# Substitutions in a nanobody against formate dehydrogenase

The starting design was a nanobody of 119 residues, modelled against a largely helical surface of formate dehydrogenase from Actinomycetota. It met the target with all three binding loops, the CDRs, and with part of its framework. All structures and outcomes here were computed, and none was measured in an experiment.

Target sequence, possibly a single domain: MITERLVAMANQIALGVPDRRHVSEQVAVHLRSFWAPSMIDELAAYAPAHEGELQPEVLAALAVLRPQEVSHG

Starting nanobody: EVQLVESGGGLVQPGGSLRLSCAASGFTFSDDWMSWVRQAPGKGLEWVATIYDDGDFIDYVDSVKGRFTISRDNAKKSLYLQMNSLRAEDTAVYYCAKNAVSPGLGFYRGQGTLVTVSS

In silico complex, binder last:
């Protein structure tokens, strides 16, 4: 299942960010720069029911990339 | 050590074609996704296309759909981008990138190859 691979890859990206002060921001930049939008969409759709499987910084990055509930962005 | 070397860029007129190549070494090429990203002069990085595994997933940014084709040859550890119907807006340095199972933030990309689309 591609979703399991997306979860694993996103977590590894977060754990590998050298600047621990800006992990969620760097994850967001990375996904925006290197992931297909459909991959981001799939992970963002998966995350709400499976938050325990994702690093907190990945969840924060997804909220920035796909701010579904933020009315102004 | 991971190395990615892009080639095939050049000057081309609008409507023309170019084929970019990326030679990869220092990692298990077939186990990773590969992407093309580009950077127009003075701009940020823009994702262009991704090919995953041996082609199980392929996607493109909307502005290049129908014009660009990403492909890979795992035996040669090579990634390709066929660019047809080029437009001035495609002018950029194009990078191939290895990502997702690597540590860090896109440190695994080459020096890039310049594509200039100009009359």
């Amino acid at each position: 299942m591609i979703t399991e691979r997306l979860v694993a890859m996103a977590n590894q990206i977060a754990l590998g960010v050298p600047d621990r002060r800006h992990v969620s921001e760097q994850v967001a930049v990375h996904l925006r720069s290197f992931w297909a939008p459909s991959m981001i969409d799939e992970l963002a759709a998966y995350a709400p029911a499976h938050e325990g499987e994702l690093q907190p910084e990945v969840l924060a990055a997804l909220a920035v990339l796909r701010p579904q509930e933020v009315s102004h962005g | 050590e991971v190395q990615l070397v892009e080639s095939g860029g050049g000057l081309v007129q609008p409507g023309g074609s170019l084929r970019l190549s990326c030679a990869a070494s220092g990692f298990t090429f077939s186990d990773d996704w590969m992407s093309w990203v580009r950077q127009a002069p003075g701009k940020g990085l823009e994702w262009v296309a991704t090919i995953y595994d041996d082609g199980d997933f392929i996607d493109y940014v909307d502005s290049v759909k129908g014009r660009f084709t990403i492909s890979r040859d795992n035996a040669k550890k090579s990634l390709y981008l066929q660019m047809n119907s080029l437009r001035a807006e495609d002018t950029a340095v194009y990078y191939c990138a290895k990502n997702a199972v690597s540590p860090g933030l896109g440190f695994y990309r080459g020096q890039g190859t310049l594509v200039t689309v100009s009359s």

Residues are numbered sequentially along each chain, without an antibody scheme. The binder's Val37, Trp47, Ala97 and Asn99 gathered around target Phe34, whose backbone made a hydrogen bond with binder Ser35. Nearby, the binder's aromatic Trp33, Tyr52 and Phe57 covered a patch that included target Ile2, Arg5, Met9 and Met39. In CDR3, Gly104 and Leu105 reached the target around Gly16 and Pro18.

## F107L

The predicted effect of F107L, in CDR3, was neutral. Phe107 had made no consistent contact, whereas the leucine reached target Phe34, and binder Leu105 traded target Pro18 for His30. The added hydrophobic contact brought no net benefit, so the starting design was kept.

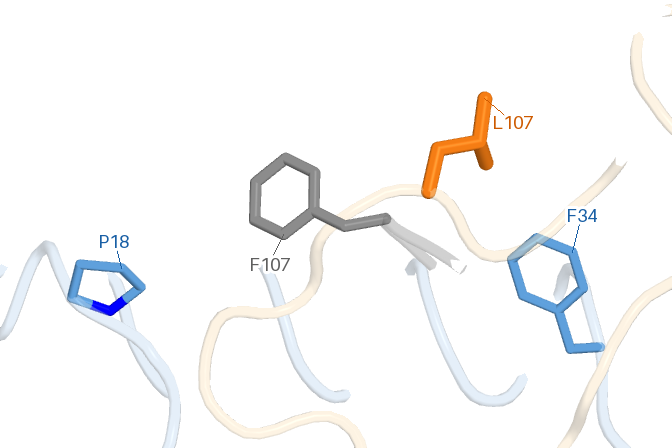
F107L beside target Pro18 and Phe34, with the old side chain in gray, the new one in orange and target residues in blue. The close-ups each come from a single predicted structure, whose polar contacts are dashed; the text counts only contacts that most of the models share.

## S35N+Y52R+G106L

Together, S35N+Y52R+G106L had a negative predicted effect. Binder Ser35 and Tyr52 had hydrogen-bonded to the target's Phe34 backbone and Arg5, respectively, and Gly106 had grazed target His30. The mutant could not be placed reliably. An arginine facing target Arg5 may have been repelled, but any of the three substitutions could have been responsible.

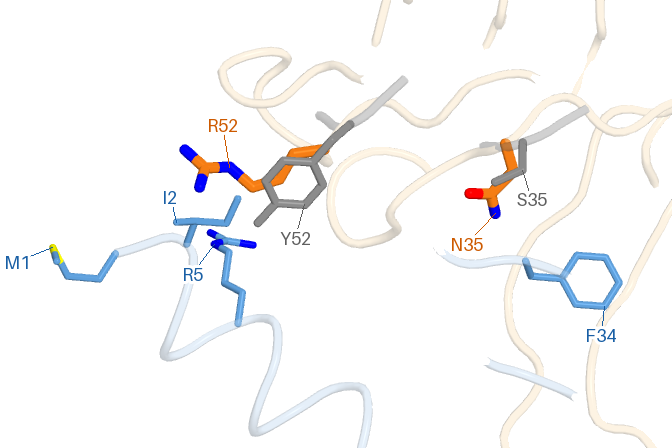
Y52R and S35N with target Met1, Ile2, Arg5 and Phe34.

## G104S

G104S was neutral in the prediction. The CDR3 glycine had formed a backbone-to-backbone hydrogen bond with target Gly16, while serine only brushed target Gly16 and Pro18. That bond therefore seemed dispensable.

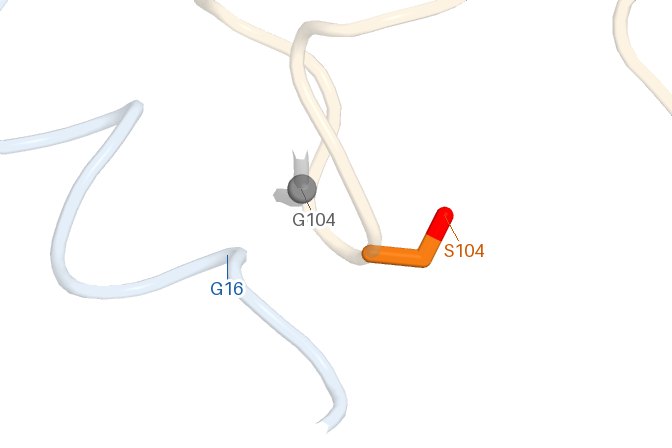
G104S near target Gly16, with the old binder laid onto the new pose.

## D59Q

In CDR2, D59Q made no appreciable predicted difference. Glutamine stayed against target Ala36 but lost the aspartate's hydrogen bond to target Ser38. Target Arg5 left binder Tyr52 for Trp33 and a salt bridge with Asp53, and binder Phe57 lost target Ala36. The gains and losses may have cancelled.

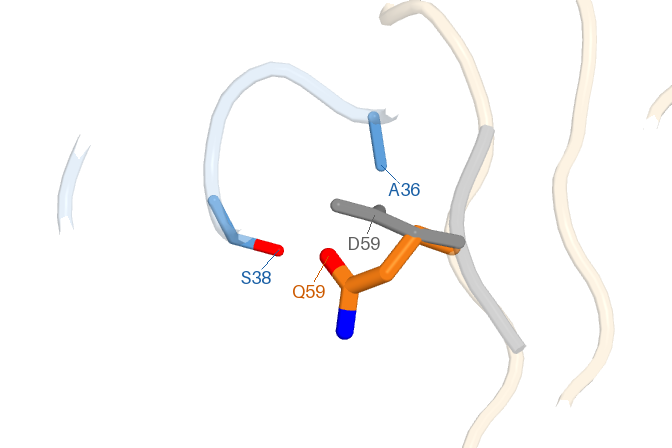
D59Q with target Ala36 and Ser38.

## Y52L

The Y52L mutant had a neutral predicted effect. The CDR2 tyrosine had rested against target Ile2 and Arg5 and hydrogen-bonded to the latter, whereas leucine hardly reached the arginine. Binder Asp53 gained a salt bridge to target Arg5, which perhaps compensated, while binder Leu105 lost target Pro18.

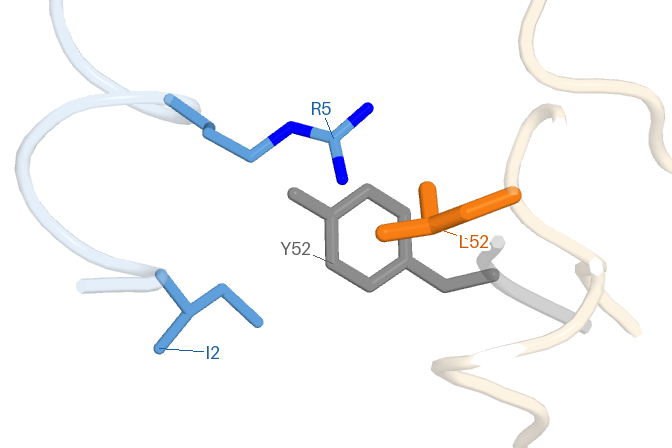
Y52L with target Ile2 and Arg5.

## V101A

Shortening a CDR3 side chain with V101A left the prediction essentially unchanged. Valine had only skimmed target Met9 and Gln12. Alanine settled against that glutamine, and binder Leu105 lost target Pro18. The valine's branched side chain apparently contributed little.

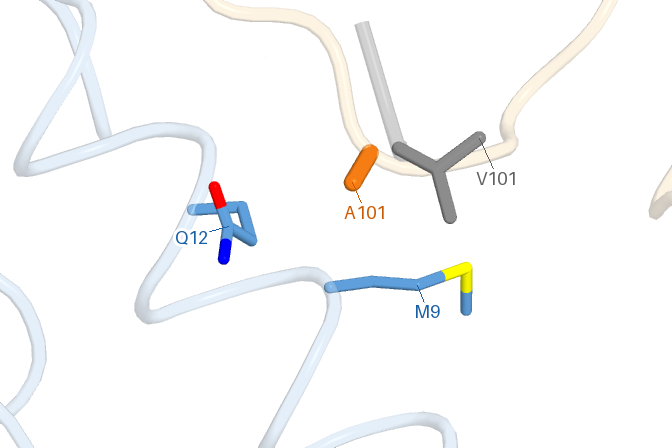
V101A with target Met9 and Gln12.

## L105V

For L105V, also in CDR3, the predicted effect was neutral. Leucine had lain against target Val17, Pro18 and Gln26, and the shorter valine kept no lasting contact. Losing all of this without a penalty suggested that this edge of the interface carried little weight.

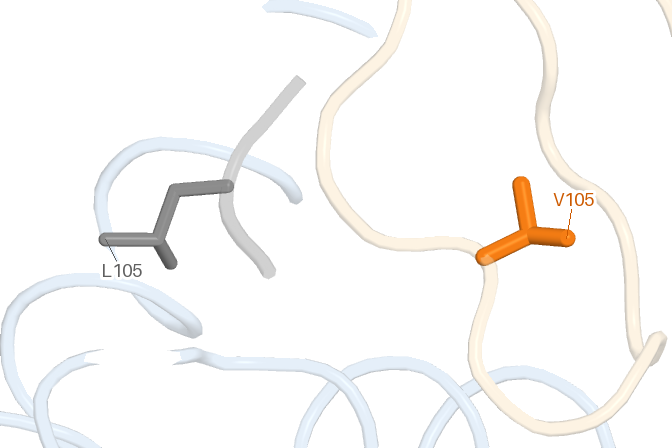
L105V, with the old binder laid onto the new pose and no target residue close enough to be drawn.

## W33V

W33V, in CDR1, was predicted to be neutral, leaving the start as the best design so far. Valine retained the tryptophan's contacts with target Met9 and Met39, so a large ring seemed unnecessary. Binder Leu45, Tyr52 and Asn99 gained contacts with target Phe34, Met39 and Met9, respectively, while binder Tyr52 lost target Arg5 and binder Phe57 lost target Ala36.

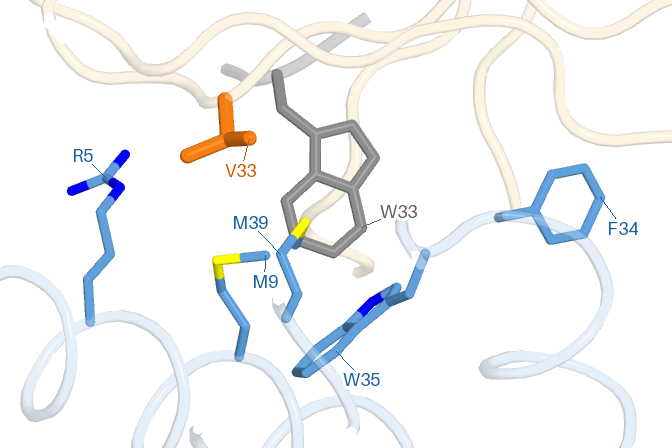
W33V with target Arg5, Met9, Phe34, Trp35 and Met39.

## W33S+Y52F+P103S

The predicted effect of W33S+Y52F+P103S was positive, and this mutant became the best design so far. At binder position 33, serine gave up the tryptophan's packing and only grazed target Arg5 and Met9. Phe52, lacking the hydroxyl, lost the hydrogen bond to target Arg5 but lay against Ile2, Arg5 and now Met39. Ser103, like the proline before it, scarcely met target Gly16.

Elsewhere, binder Asp53 formed a salt bridge with target Arg5, and binder Asn99 gained packing and a backbone hydrogen bond with target Trp35. Removing the bulky tryptophan may have let the neighbours settle closer, although no substitution here was tested alone.

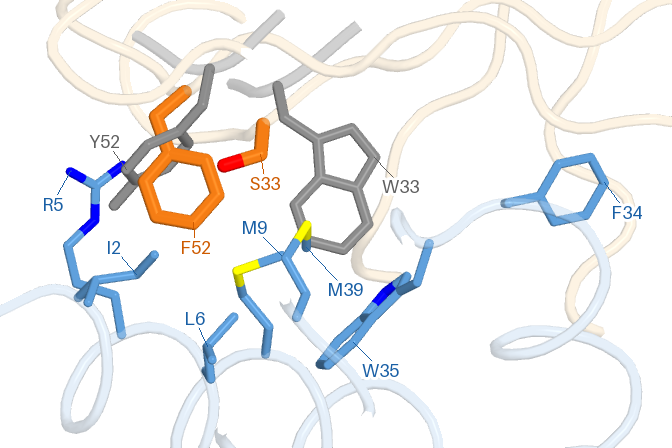
W33S and Y52F with target Ile2, Arg5, Leu6, Met9, Phe34, Trp35 and Met39.

## A97W

On this new background, A97W had a strongly negative predicted effect. The alanine, at the base of CDR3, had sat against target Phe34, and with tryptophan no dependable pose emerged. There was probably no room for so large a side chain where the target's ring had to fit.

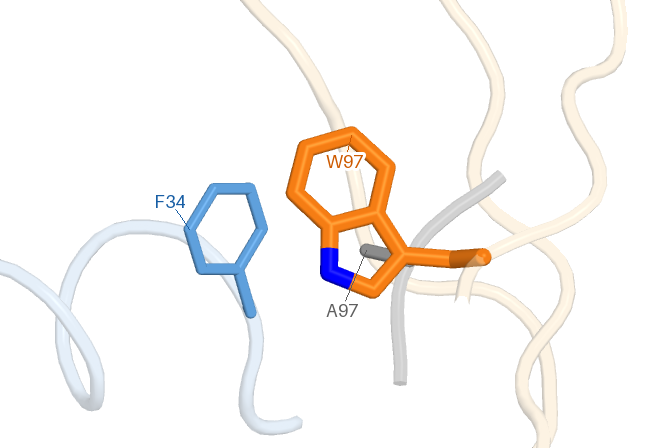
A97W with target Phe34.

## T50L

T50L, in CDR2, came out negative in the prediction. Both threonine and leucine contacted target Met39, and binder Asp59 gained target Ala36. However, binder Asn99 lost its packing and backbone hydrogen bond with target Trp35, and binder Ala100 lost target Met9. The larger leucine may have wedged the target away from CDR3.

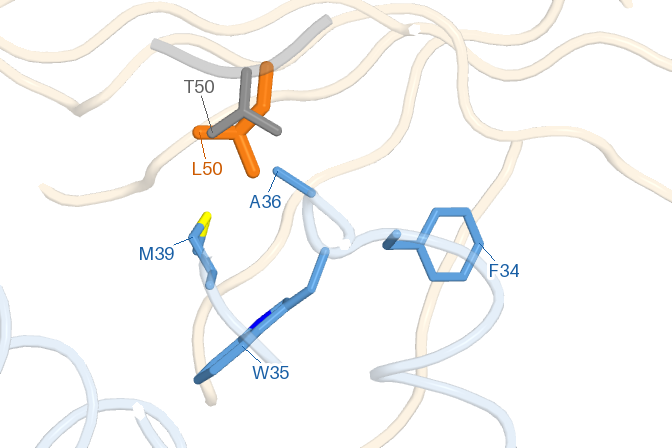
T50L with target Phe34, Trp35, Ala36 and Met39.

## A100H

With A100H the predicted effect was neutral, and alanine was retained. Histidine leaned on target Met9 just as alanine had. This CDR3 position apparently had room for a larger, more polar side chain but gained nothing from it.

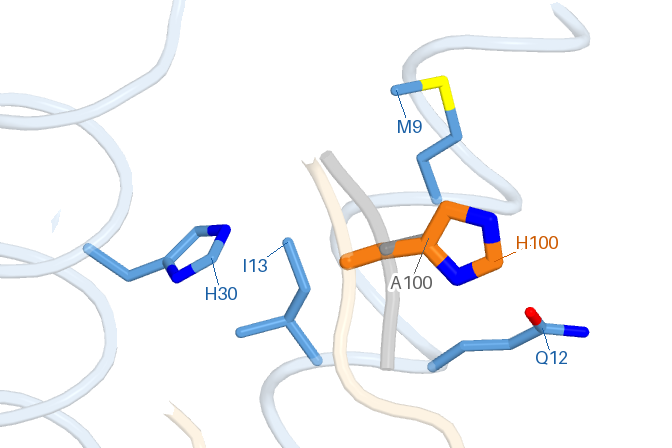
A100H with target Met9, Gln12, Ile13 and His30.

## F52E

F52E produced a large negative predicted effect. The phenylalanine had covered target Ile2, Arg5 and Met39, and the mutant could not be positioned with confidence. Although glutamate could in principle pair with the arginine, replacing a ring with a charge beside two hydrophobic residues probably cost much more.

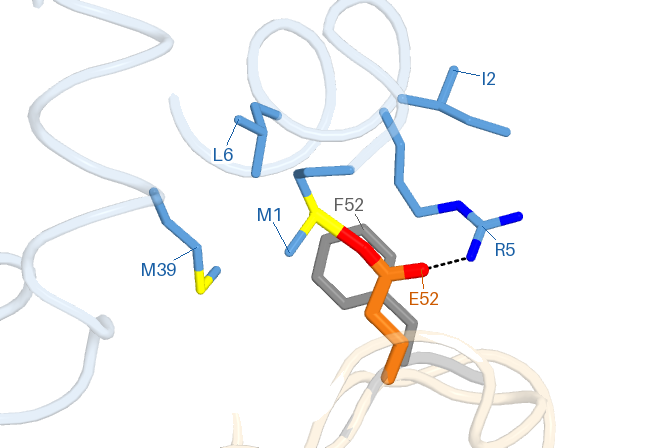
F52E with target Met1, Ile2, Arg5, Leu6 and Met39.

## N99V

N99V, in CDR3, had a positive predicted effect and was carried forward. Both residues nestled against target Met9 and Trp35 and made backbone hydrogen bonds with target His30 and Trp35, so the contacts alone did not explain the gain. Valine plausibly suited these nonpolar neighbours better, because burying an amide means stripping away its water.

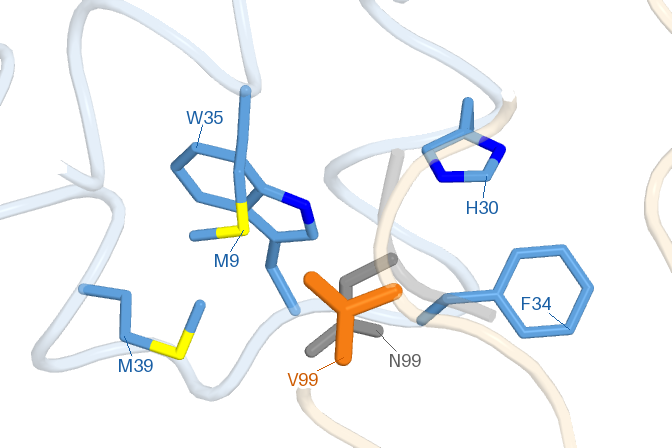
N99V with target Met9, His30, Phe34, Trp35 and Met39.

## V101P

For V101P the predicted effect was strongly positive, making this the best design so far. Valine had only brushed target Ile13, whereas proline rested against target His30. On either side, binder Ala100 gained target Ile13 and binder Ser102 gained target Gln12. Proline restricts the backbone and may have held CDR3 in a shape that fitted the helices, something alanine, neutral in an earlier background, would not have done.

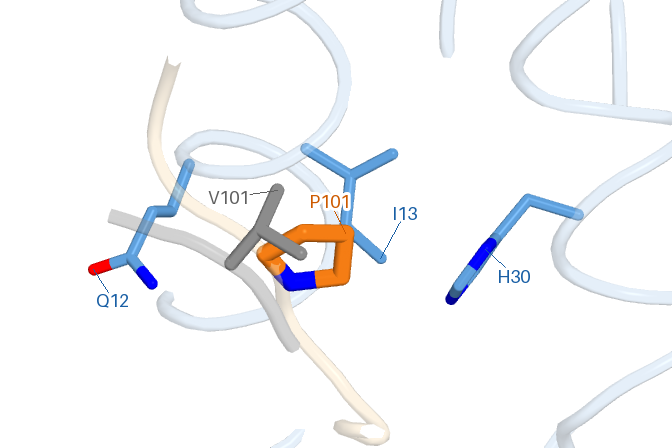
V101P with target Gln12, Ile13 and His30.

## D53L+F57Y+P101V

The combination D53L+F57Y+P101V was strongly negative in its predicted effect. Leu53 could not keep the aspartate's salt bridge to target Arg5. Tyr57 hydrogen-bonded to target Ser38 but gave up the phenylalanine's contacts with target Ile2, Ala36 and Met39. Val101 made only glancing contact with target Gln12, Ile13 and His30, and binder Ala100 and Ser102 lost their hold on the first two, although binder Phe107 gained target Phe34.

Undoing the proline probably explained much of the loss, given the previous mutant. The cost of the two CDR2 substitutions could not be separated from it.

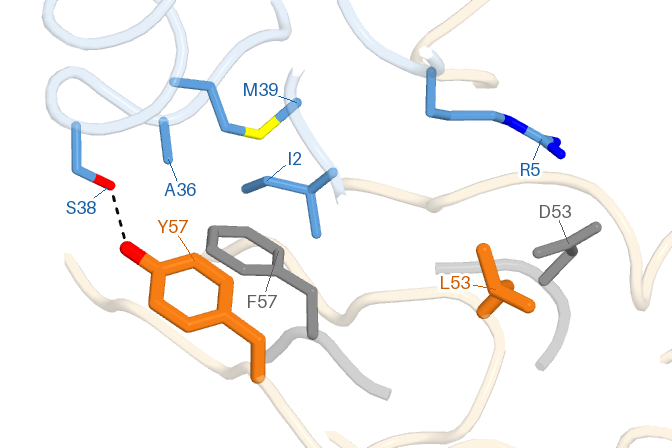
F57Y and D53L with target Ile2, Arg5, Ala36, Ser38 and Met39.

## V99P

V99P had a strongly negative predicted effect. Val99 had combined packing against target Met9 and Trp35 with backbone hydrogen bonds to target His30 and Trp35, and the mutant gave no trustworthy pose. Proline lacks a backbone amide hydrogen and limits how the chain can bend, so it probably disrupted that pairing.

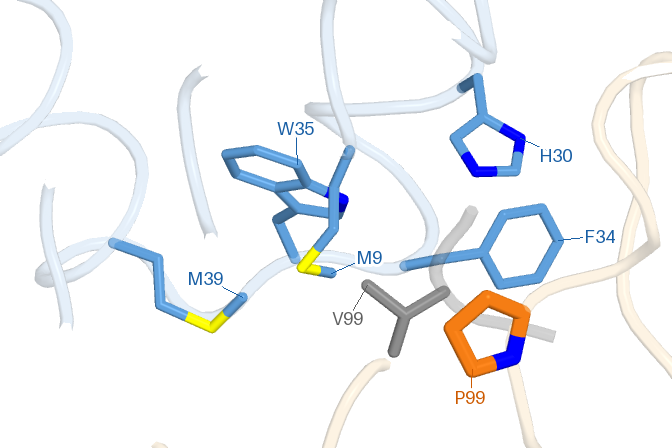
V99P with target Met9, His30, Phe34, Trp35 and Met39.

## F52M

The predicted effect of F52M was negative. In the best design so far, Phe52 spanned target Ile2, Arg5, Met9 and Met39, and methionine kept all but Met39. A flexible chain, though hydrophobic, seemed to fill this space less well than a flat ring.

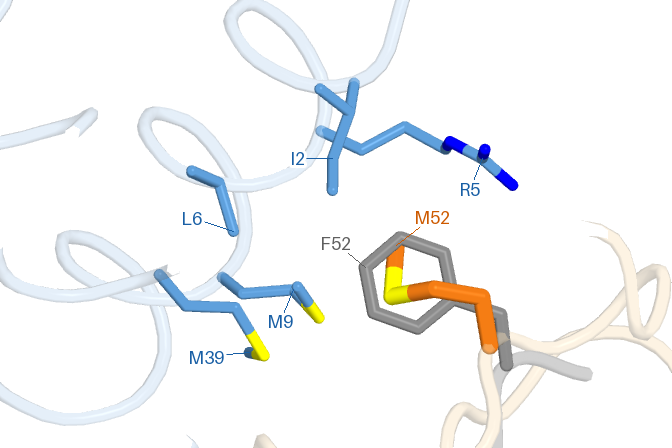
F52M with target Ile2, Arg5, Leu6, Met9 and Met39.

## F57E

F57E, in CDR2, also had a negative predicted effect. Phenylalanine had touched target Ile2, Ala36 and Met39, while glutamate kept only Ile2. A carboxylate was presumably a poor cover for this nonpolar surface.

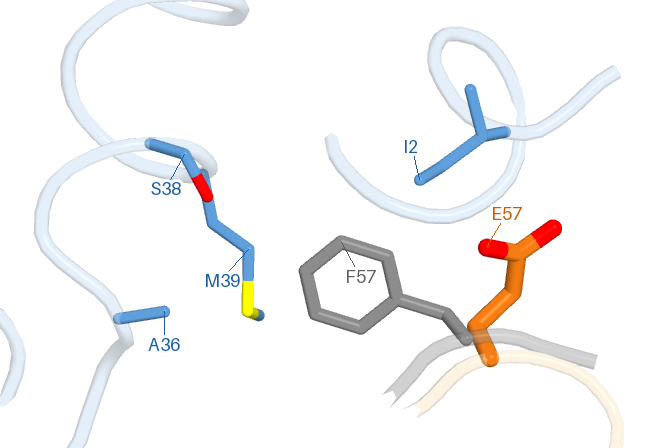
F57E with target Ile2, Ala36, Ser38 and Met39.

## W33S+Y52F+N99V+V101P+P103S

The best design of the series carried W33S+Y52F+N99V+V101P+P103S. Relative to the start, their combined predicted effect was strongly positive, and the interface was modelled with confidence.

Final nanobody: EVQLVESGGGLVQPGGSLRLSCAASGFTFSDDSMSWVRQAPGKGLEWVATIFDDGDFIDYVDSVKGRFTISRDNAKKSLYLQMNSLRAEDTAVYYCAKVAPSSGLGFYRGQGTLVTVSS

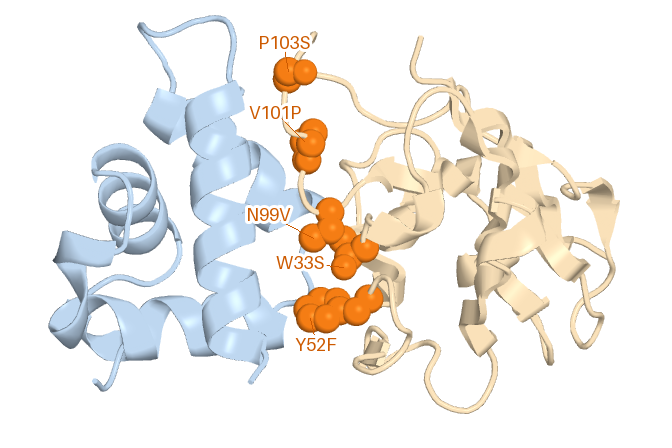
The whole final complex, with the target in pale blue, the binder in pale orange and the side chains that differ from the start as orange spheres.

## What this target wanted from a binder

The predictions favored a snug seat for target Phe34, formed by binder Val37, Trp47 and a small Ala97, with binder Ser35 hydrogen-bonding to its backbone. Over the hydrophobic patch around target Ile2 and Met39, they favored phenylalanine at binder positions 52 and 57, and threonine over leucine at 50. Binder Asp53 and Asp54 paired with target Arg5 in the final model, though neither was tested alone.

In CDR3, the predictions favored a compact nonpolar valine at 99, with its backbone free to hydrogen-bond, and proline at 101 against target His30. Binder positions 33, 59, 100, 104, 105 and 107 each tolerated the single substitution tried there.

The choices to avoid, according to these predictions, were extra bulk at binder positions 50 and 97, glutamate at 52 or 57, methionine in place of the ring at 52, and proline at 99.